# Shaping a Minibinder Against PhoB

The target is PhoB, an OmpR-family phosphate regulon response regulator from the Patescibacteria group. The binder is a helical protein of 87 residues.

Target sequence: MTDTRFILVAEDDPVLKNLLGHTFAGKYQTLYASNGQEALDLFEANKPAAVLLDLMMPGVDGFAVIEGIRKRTDEYKGVPIIVVSNLGQQKDIDRAKTLGANEYLVKAEVSVEEIVAKIESVLQGTTPAV

Starting binder: HHHHHRRREEEEEEEEEEELQEVLEEAMDFLMKEFHRFMRHHDHDDDQIDRIIDLIKLVKNSFKDEMDEYERELLERMAEFLERRRR

Backbone model:
């Protein structure tokens, strides 16, 4: 049965968006943002149940999106944020988690199936939001 | 003789495999178009090149069982070419 909650996918890469779109089809409703400002705008308008975030979007960097969400004063500041990024250095991973990301996946080291499994885990409440 | 009905589990497994093959075909087609666009325009910066390379790797990781040897070799050659063009 299709979950009625939104997943916000902040990713500007057309290939990854296509892969995620096919993988989520029939399972989840998705919102796509192609830059950090659009991600924050869609977050405000739709209050998604989870955020999948690429740190390398043009314009507003992904770290600023994490920080913007976590500095909210309402209940949505605790939304699960899963980072999927090209940046694989420990300093980037540590920074994202310090700012409030729940999970960090390096694109070159994971599959789309692993990304989807992580989203399913956080939506089912097995890893509470920070 | 063919089967008019399949067991639910077998049908679900075949539908999942067909969906994965279709997604792989679309990903390969998209990556080939992006690679050809890169070759035609010569206006990409290193960050764009890195994104394409990492996406190729994600596709390879995501479709290990579905990808044939030709597709795997093609993606490896595309990634190697892009890596040499980086800086």
């Amino acid at each position: 049965m299709t979950d009625t909650r939104f997943i916000l996918v902040a990713e500007d890469d057309p290939v990854l968006k296509n892969l995620l779109g096919h993988t989520f089809a029939g399972k989840y409703q998705t919102l796509y943002a192609s830059n950090g400002q659009e991600a924050l705008d869609l977050f405000e308008a739709n209050k998604p149940a989870a955020v999948l975030l690429d740190l390398m979007m043009p314009g507003v960097d992904g770290f600023a999106v994490i920080e913007g969400i976590r500095k909210r004063t309402d209940e949505y500041k605790g939304v699960p944020i899963i980072v999927v990024s090209n940046l694989g250095q420990q300093k980037d991973i540590d920074r994202a988690k310090t700012l409030g990301a729940n999970e960090y996946l390096v694109k070159a080291e994971v599959s789309v199936e692993e990304i989807v499994a992580k989203i399913e885990s956080v939506l089912q409440g097995t890893t509470p939001a920070v | 003789h063919h089967h008019h009905h399949r067991r639910r589990e077998e049908e679900e497994e075949e539908e999942e495999e067909e969906e994965l093959q279709e997604v792989l075909e679309e990903a390969m087609d998209f990556l080939m178009k992006e690679f050809h666009r890169f070759m035609r325009h010569h206006d990409h910066d290193d960050d764009q090149i890195d994104r394409i390379i990492d996406l190729i790797k994600l596709v390879k990781n995501s479709f290990k069982d579905e990808m044939d040897e030709y597709e795997r070799e093609l993606l490896e050659r595309m990634a190697e070419f892009l890596e040499r063009r980086r800086r």

The target site comprises a helical stretch from P14 to T23, nearby loop residues D13, M56 and N86, and a segment from K107 to I115.

All structures and effects of substitutions here are computed predictions, not measurements. Each step is compared with the reference, the best design so far, which begins as the starting binder. Substitutions always refer to the binder.

## Step 1

Q: L55Y and L58I alter helix 2 of a binder with no reliable pose. Is this variant worth synthesizing for tighter binding?

A: No, it is predicted to bind worse. It also lacks a reliable pose, so contacts cannot say why.

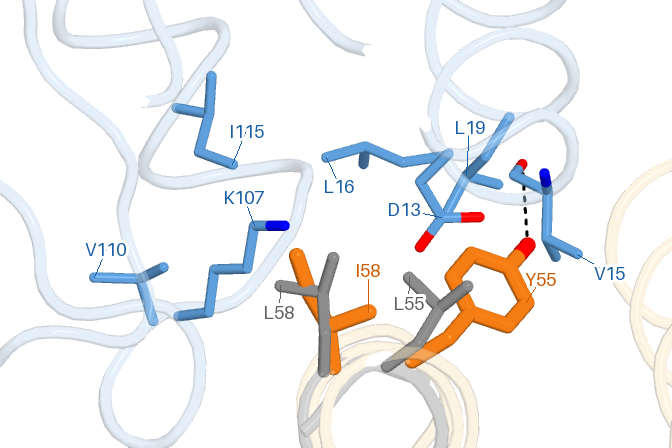
L55Y and L58I near target V15, L16 and V110, with old side chains gray, new ones orange and target residues blue. These views use one predicted model apiece and draw its polar contacts as dashes; the discussion ignores those that don't recur across predictions.

## Step 2

Q: V23P in helix 1 and R51F in helix 2 replace residues with no assignable contacts. Would this variant outcompete the reference?

A: No, it is predicted to lose, and remains unplaced. Proline may disrupt the helix, though either substitution could be responsible.

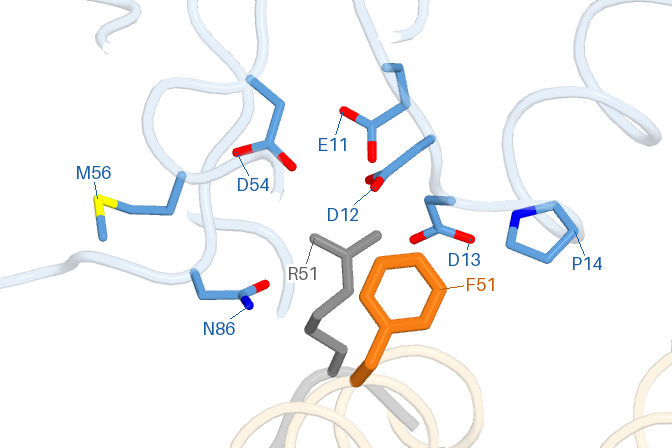
R51F near target D12, D13 and M56.

## Step 3

Q: E9S and L31I change helix 1, again without known contacts. Do they leave affinity intact?

A: Yes, predicted affinity is about the same. With neither design convincingly docked, this says little about either position.

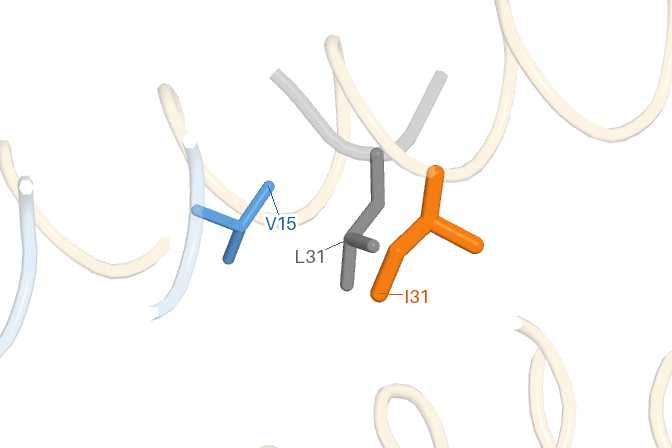
L31I near target V15.

## Step 4

Q: E34Q in helix 1 and D54S in helix 2 remove negative charges from the same unplaced binder. Is the variant worth making?

A: Yes, predicted binding improves greatly, and it becomes the reference. A credible pose appears, with binder S54 against target N86 and binder Q34 making no steady contact. Shedding charge may ease the approach to a site containing acidic residues, but neither substitution can take the credit alone.

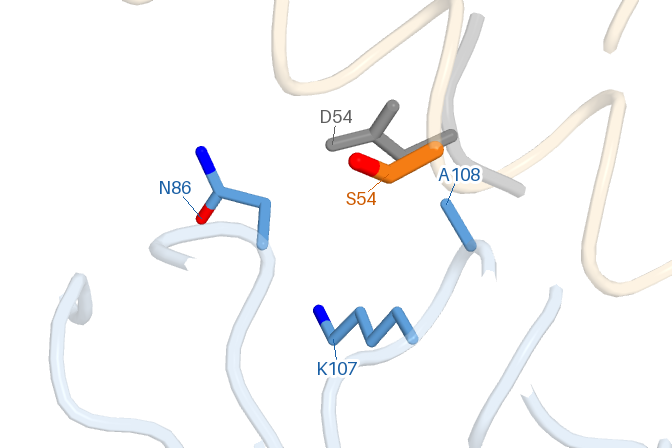
D54S near target N86, K107 and A108.

## Step 5

Q: E16T changes a helix 1 residue with no steady contact, and L58Q a helix 2 leucine lying against target V110, S111 and V112. Would the variant beat the reference?

A: No, it is predicted to lose badly. The pose becomes unreliable, plausibly because a polar amide suits those valines poorly, although E16T may contribute.

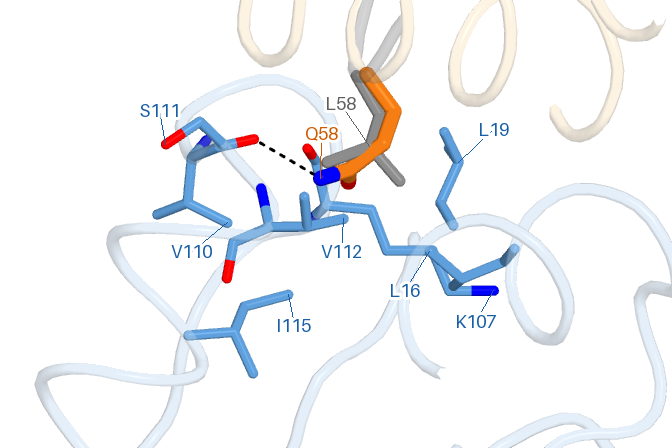
L58Q near target L19, V110 and V112.

## Step 6

Q: H5L in helix 1 and I52L in helix 2 replace residues that make no lasting target contact. Is affinity preserved?

A: Yes, predicted affinity holds, and the reference stays. Both leucines also remain off the interface, which likely explains it.

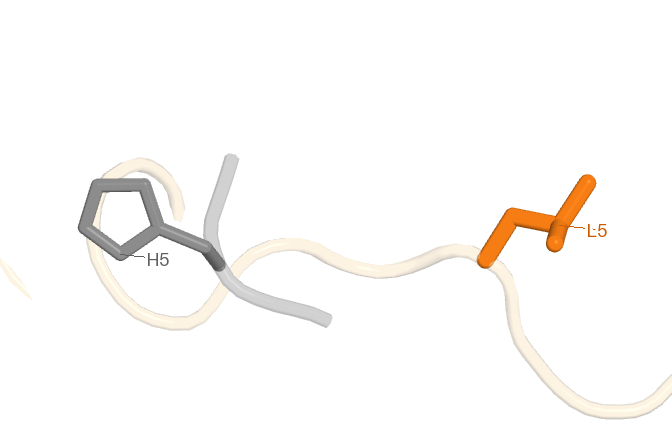
H5L, with the old binder laid onto the new pose and no target residue close enough to draw.

## Step 7

Q: A27E changes a helix 1 alanine that grazes target V15. S62W changes a helix 2 serine that rests on target V112 and hydrogen-bonds to its backbone. Does this variant merit synthesis?

A: No, it is predicted to bind far worse, with no dependable pose. Both replacements are larger and may not fit, and tryptophan lacks serine's hydroxyl.

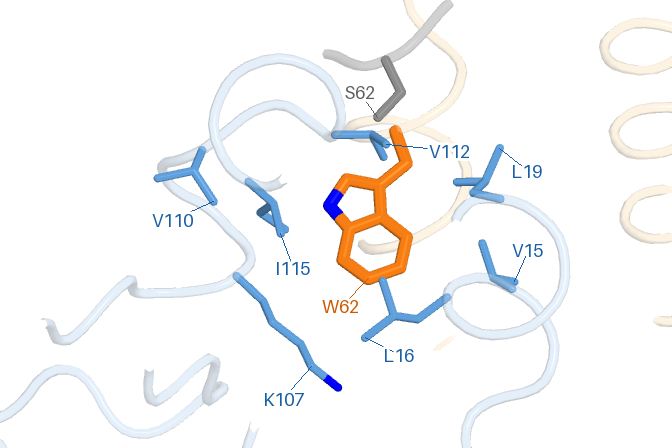
S62W near target L19, V112 and I115.

## Step 8

Q: A27F enlarges the alanine beside target V15. N61D alters a helix 2 asparagine that hydrogen-bonds to the backbone of target A108 and V110 and touches V110 and S111. Would the variant win against the reference?

A: No, it is expected to lose heavily, and its pose is uncertain. Aspartate cannot donate hydrogen bonds as asparagine does, and phenylalanine may crowd position 27. Either could suffice.

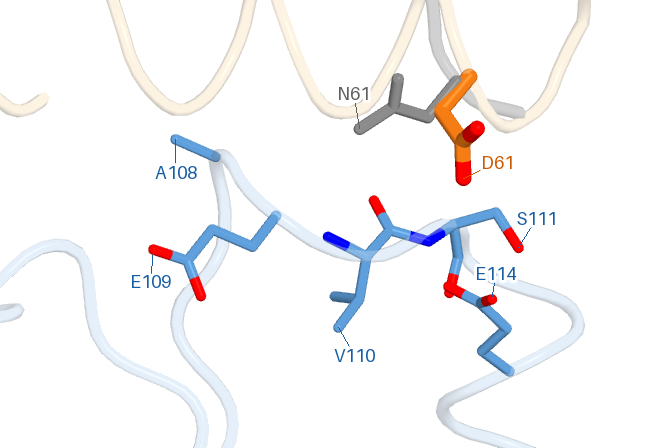
N61D near target A108, V110 and S111, with the variant laid onto the earlier design's pose.

## Step 9

Q: L58Y and N61S replace the leucine against target V110 to V112 and the asparagine bonded to the neighboring target backbone. Does affinity survive?

A: No, predicted affinity drops sharply, and the pose dissolves. Tyrosine may be too bulky and serine too short. Every variant at 58 or 61 so far has fared worse, though always with a second substitution present.

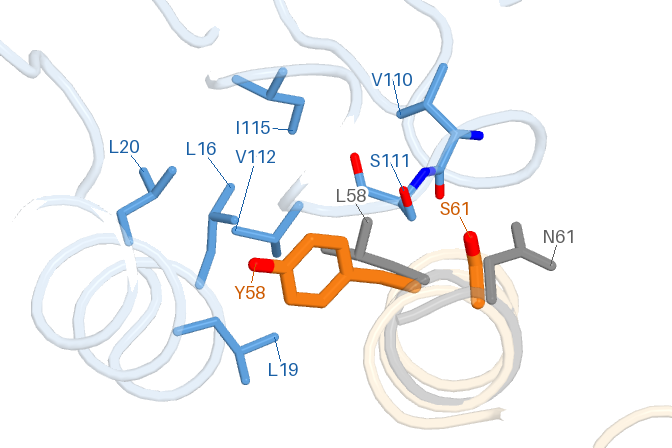
L58Y and N61S near target L19, V110 and V112, with the variant laid onto the earlier design's pose.

## Step 10

Q: F30L trims a helix 1 ring that sits on target P14 and V15. Is it worth synthesizing?

A: Yes, tighter binding is predicted, and it becomes the reference. Leucine keeps both contacts and adds target N18. Binder Q34 now hydrogen-bonds to target D13, and binder L55 meets target V15. The smaller side chain probably lets the helices settle more snugly.

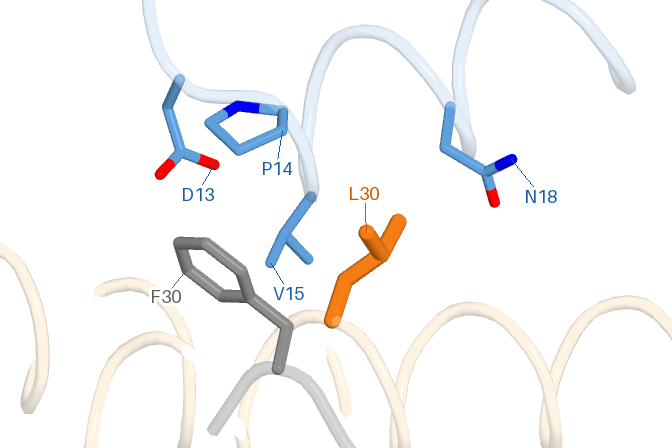
F30L near target P14, V15 and N18.

## Step 11

Q: V23M lengthens a helix 1 residue touching target H22, while L55I reshapes a helix 2 residue against target D13 and V15. Would this variant outcompete the reference?

A: Yes, it is predicted to, and both substitutions carry forward. Methionine reaches target L19 as well as H22, isoleucine keeps the same partners, and binder L58 loses target V112. Methionine's nonpolar reach is a plausible cause, but it is not tested alone.

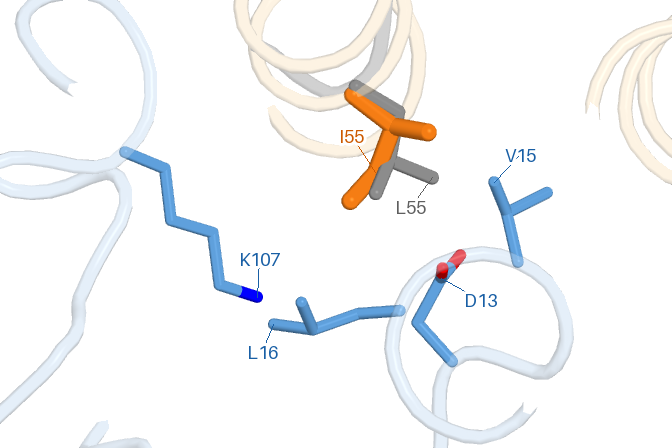
L55I near target D13, V15 and L16.

## Step 12

Q: L31E in helix 1 and I55W in helix 2 replace residues that both touch target V15, with I55 also meeting target D13. Is affinity left intact?

A: No, predicted affinity falls steeply. Glutamate still touches V15, while tryptophan leaves it for target P14 and hydrogen-bonds to D13. Binder Q34 loses its bond to D13, and binder L58 regains target V112. Disrupting the nonpolar cover over V15 likely outweighs the gains.

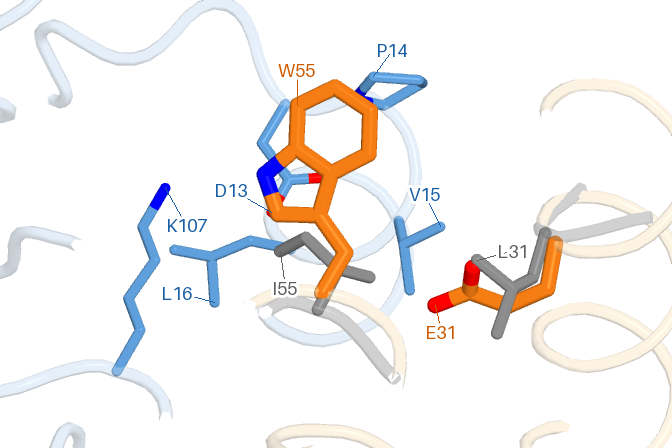
L31E and I55W near target D13, P14 and V15.

## Step 13

Q: R51K swaps a helix 2 arginine that only brushes target M56 and N86. Is it worth making?

A: Probably not, as predicted binding is unchanged, so the reference stays. Lysine rests on M56 and hydrogen-bonds to its backbone, yet these contacts bring no evident benefit.

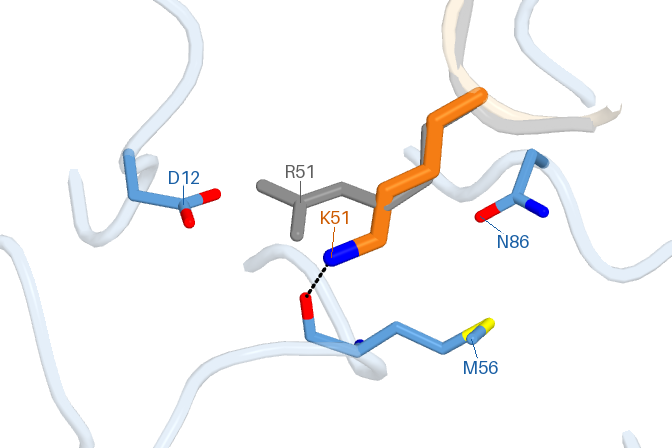
R51K near target D12, M56 and N86.

## Step 14

Q: H4K in helix 1 and A79I in helix 3 alter residues without stable target contacts. Would the variant beat the reference?

A: Plausibly not, since the prediction has them evenly matched. Neither new side chain engages the target.

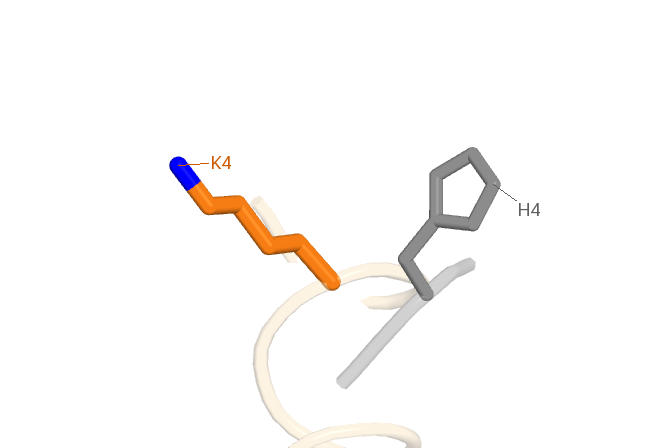
H4K, with no target residue close enough to draw.

## Step 15

Q: D47Q changes a helix 2 residue against target M56, and E71Q a helix 3 residue off the interface. Does affinity hold?

A: Yes, it is predicted to stay level. Binder Q47 only skims M56 and Q71 makes no steady contact, suggesting that the M56 edge contributes little.

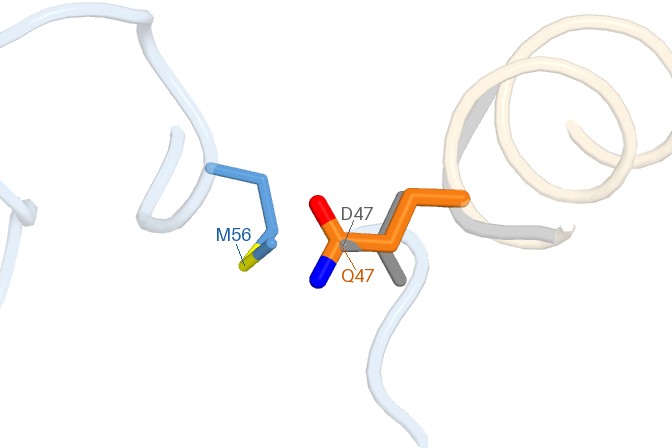
D47Q near target M56.

## Step 16

Q: E10P changes a noncontacting helix 1 residue, and S62T the serine that touches target S111 and bonds to the V112 backbone. Is this one worth synthesizing?

A: Probably not, because modelled binding is similar. Binder P10 stays off the target. Threonine keeps the hydrogen bond and, along with binder L58, leans on V112. The retained hydroxyl may explain the tolerance.

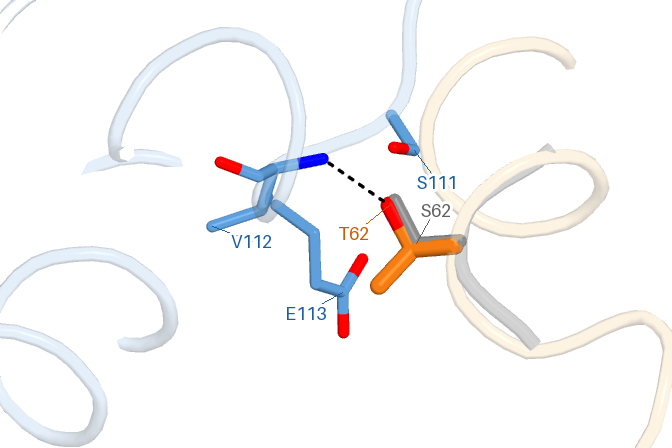
S62T near target S111, V112 and E113.

## Step 17

Q: L31R puts a positive charge in place of the leucine on target V15. Would it outcompete the reference?

A: No, it is predicted to lose by a wide margin. Yet arginine still touches V15 and forms a salt bridge with target D13. Binder R51 gains salt bridges to target E11 and D54, and binder Q34 meets target P14. Together with L31E, this suggests that burying either charge beside V15 costs more than ion pairs repay.

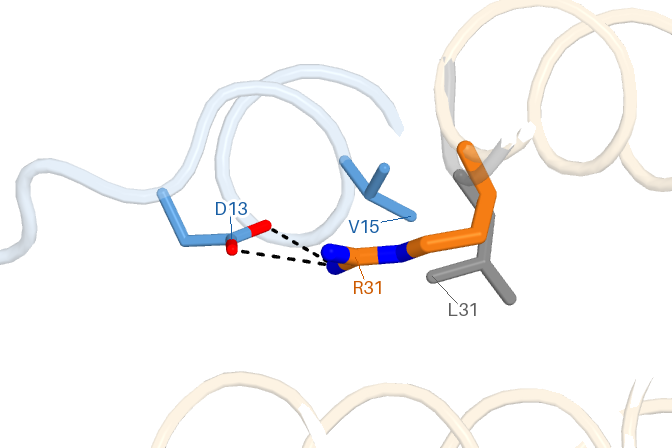
L31R near target D13 and V15.

## Step 18

Q: H4K and E14V replace helix 1 residues with no persistent target contact. Do they leave affinity intact?

A: Yes, computed affinity is much the same, presumably because both positions remain outside the interface.

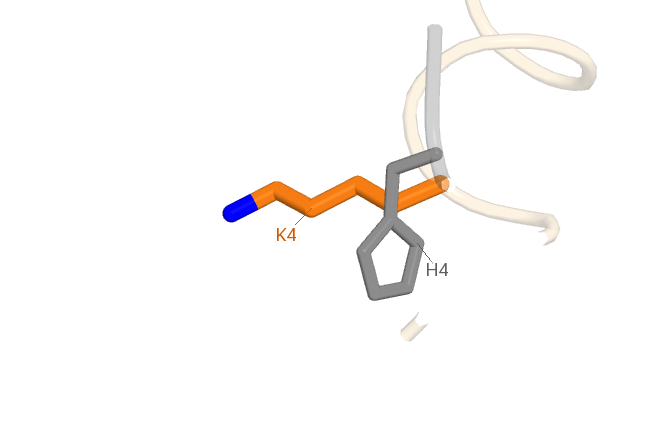
H4K, with no target residue near enough to show.

## Step 19

Q: H4K, away from the target, now joins S62T, at the serine against target S111 and the V112 backbone. Is the combination worth making?

A: Probably not, as predicted binding barely moves. Binder K4 makes no steady contact, T62 keeps the backbone bond, and T62 and L58 again touch V112. Serine and threonine appear interchangeable here.

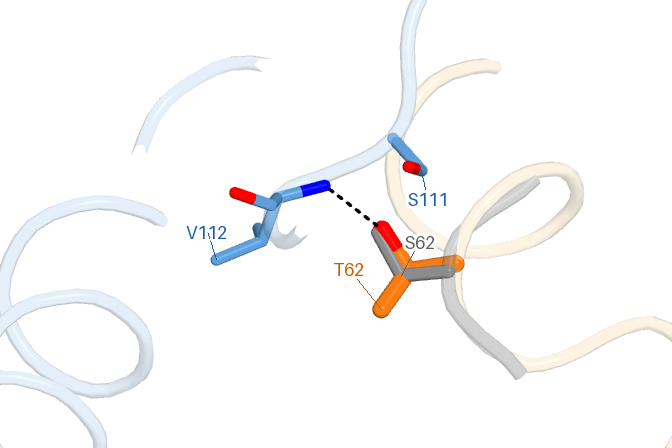
S62T near target S111 and V112.

## What the target wants

The best design is the reference from step 11, carrying V23M, F30L, E34Q, D54S and L55I. It has a confidently modelled interface and is predicted to bind far better than the start.

Final binder: HHHHHRRREEEEEEEEEEELQEMLEEAMDLLMKQFHRFMRHHDHDDDQIDRIISIIKLVKNSFKDEMDEYERELLERMAEFLERRRR

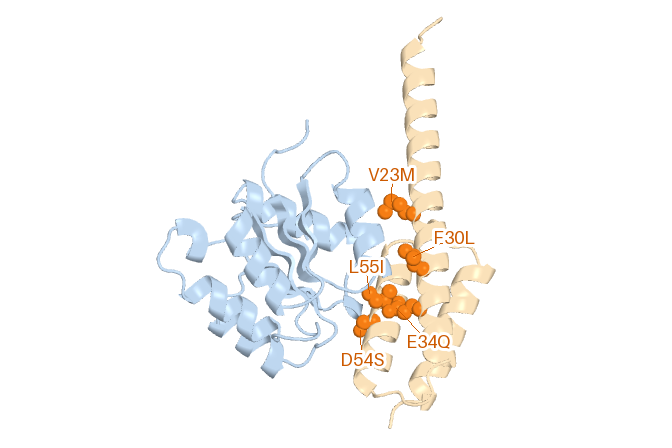
The final complex, with the target pale blue, the binder pale orange and side chains that differ from the start as orange spheres.

The predictions favor medium-sized nonpolar side chains over target V15, supplied by binder L30, L31 and I55. Binder M23, A27 and F63 cover target L19, and binder L58 rests on target V110.

Around this core, they favor neutral polar residues: binder Q34 bonding to target D13, a small S54 against target N86 and K107, N61 bonding to the backbone of target A108 and V110, and serine or threonine at 62 bonding to that of target V112. Binder E26, never varied, hydrogen-bonds to target N18 and H22.

The clearest thing to avoid is charge at binder position 31, even when it offers a salt bridge. Paired substitutions also warn, less decisively, against bulk at 27, 55, 58 and 62, a polar residue at 58, replacing N61, and the original acidic pair at 34 and 54. Changes at the target M56 edge or away from the interface make little predicted difference.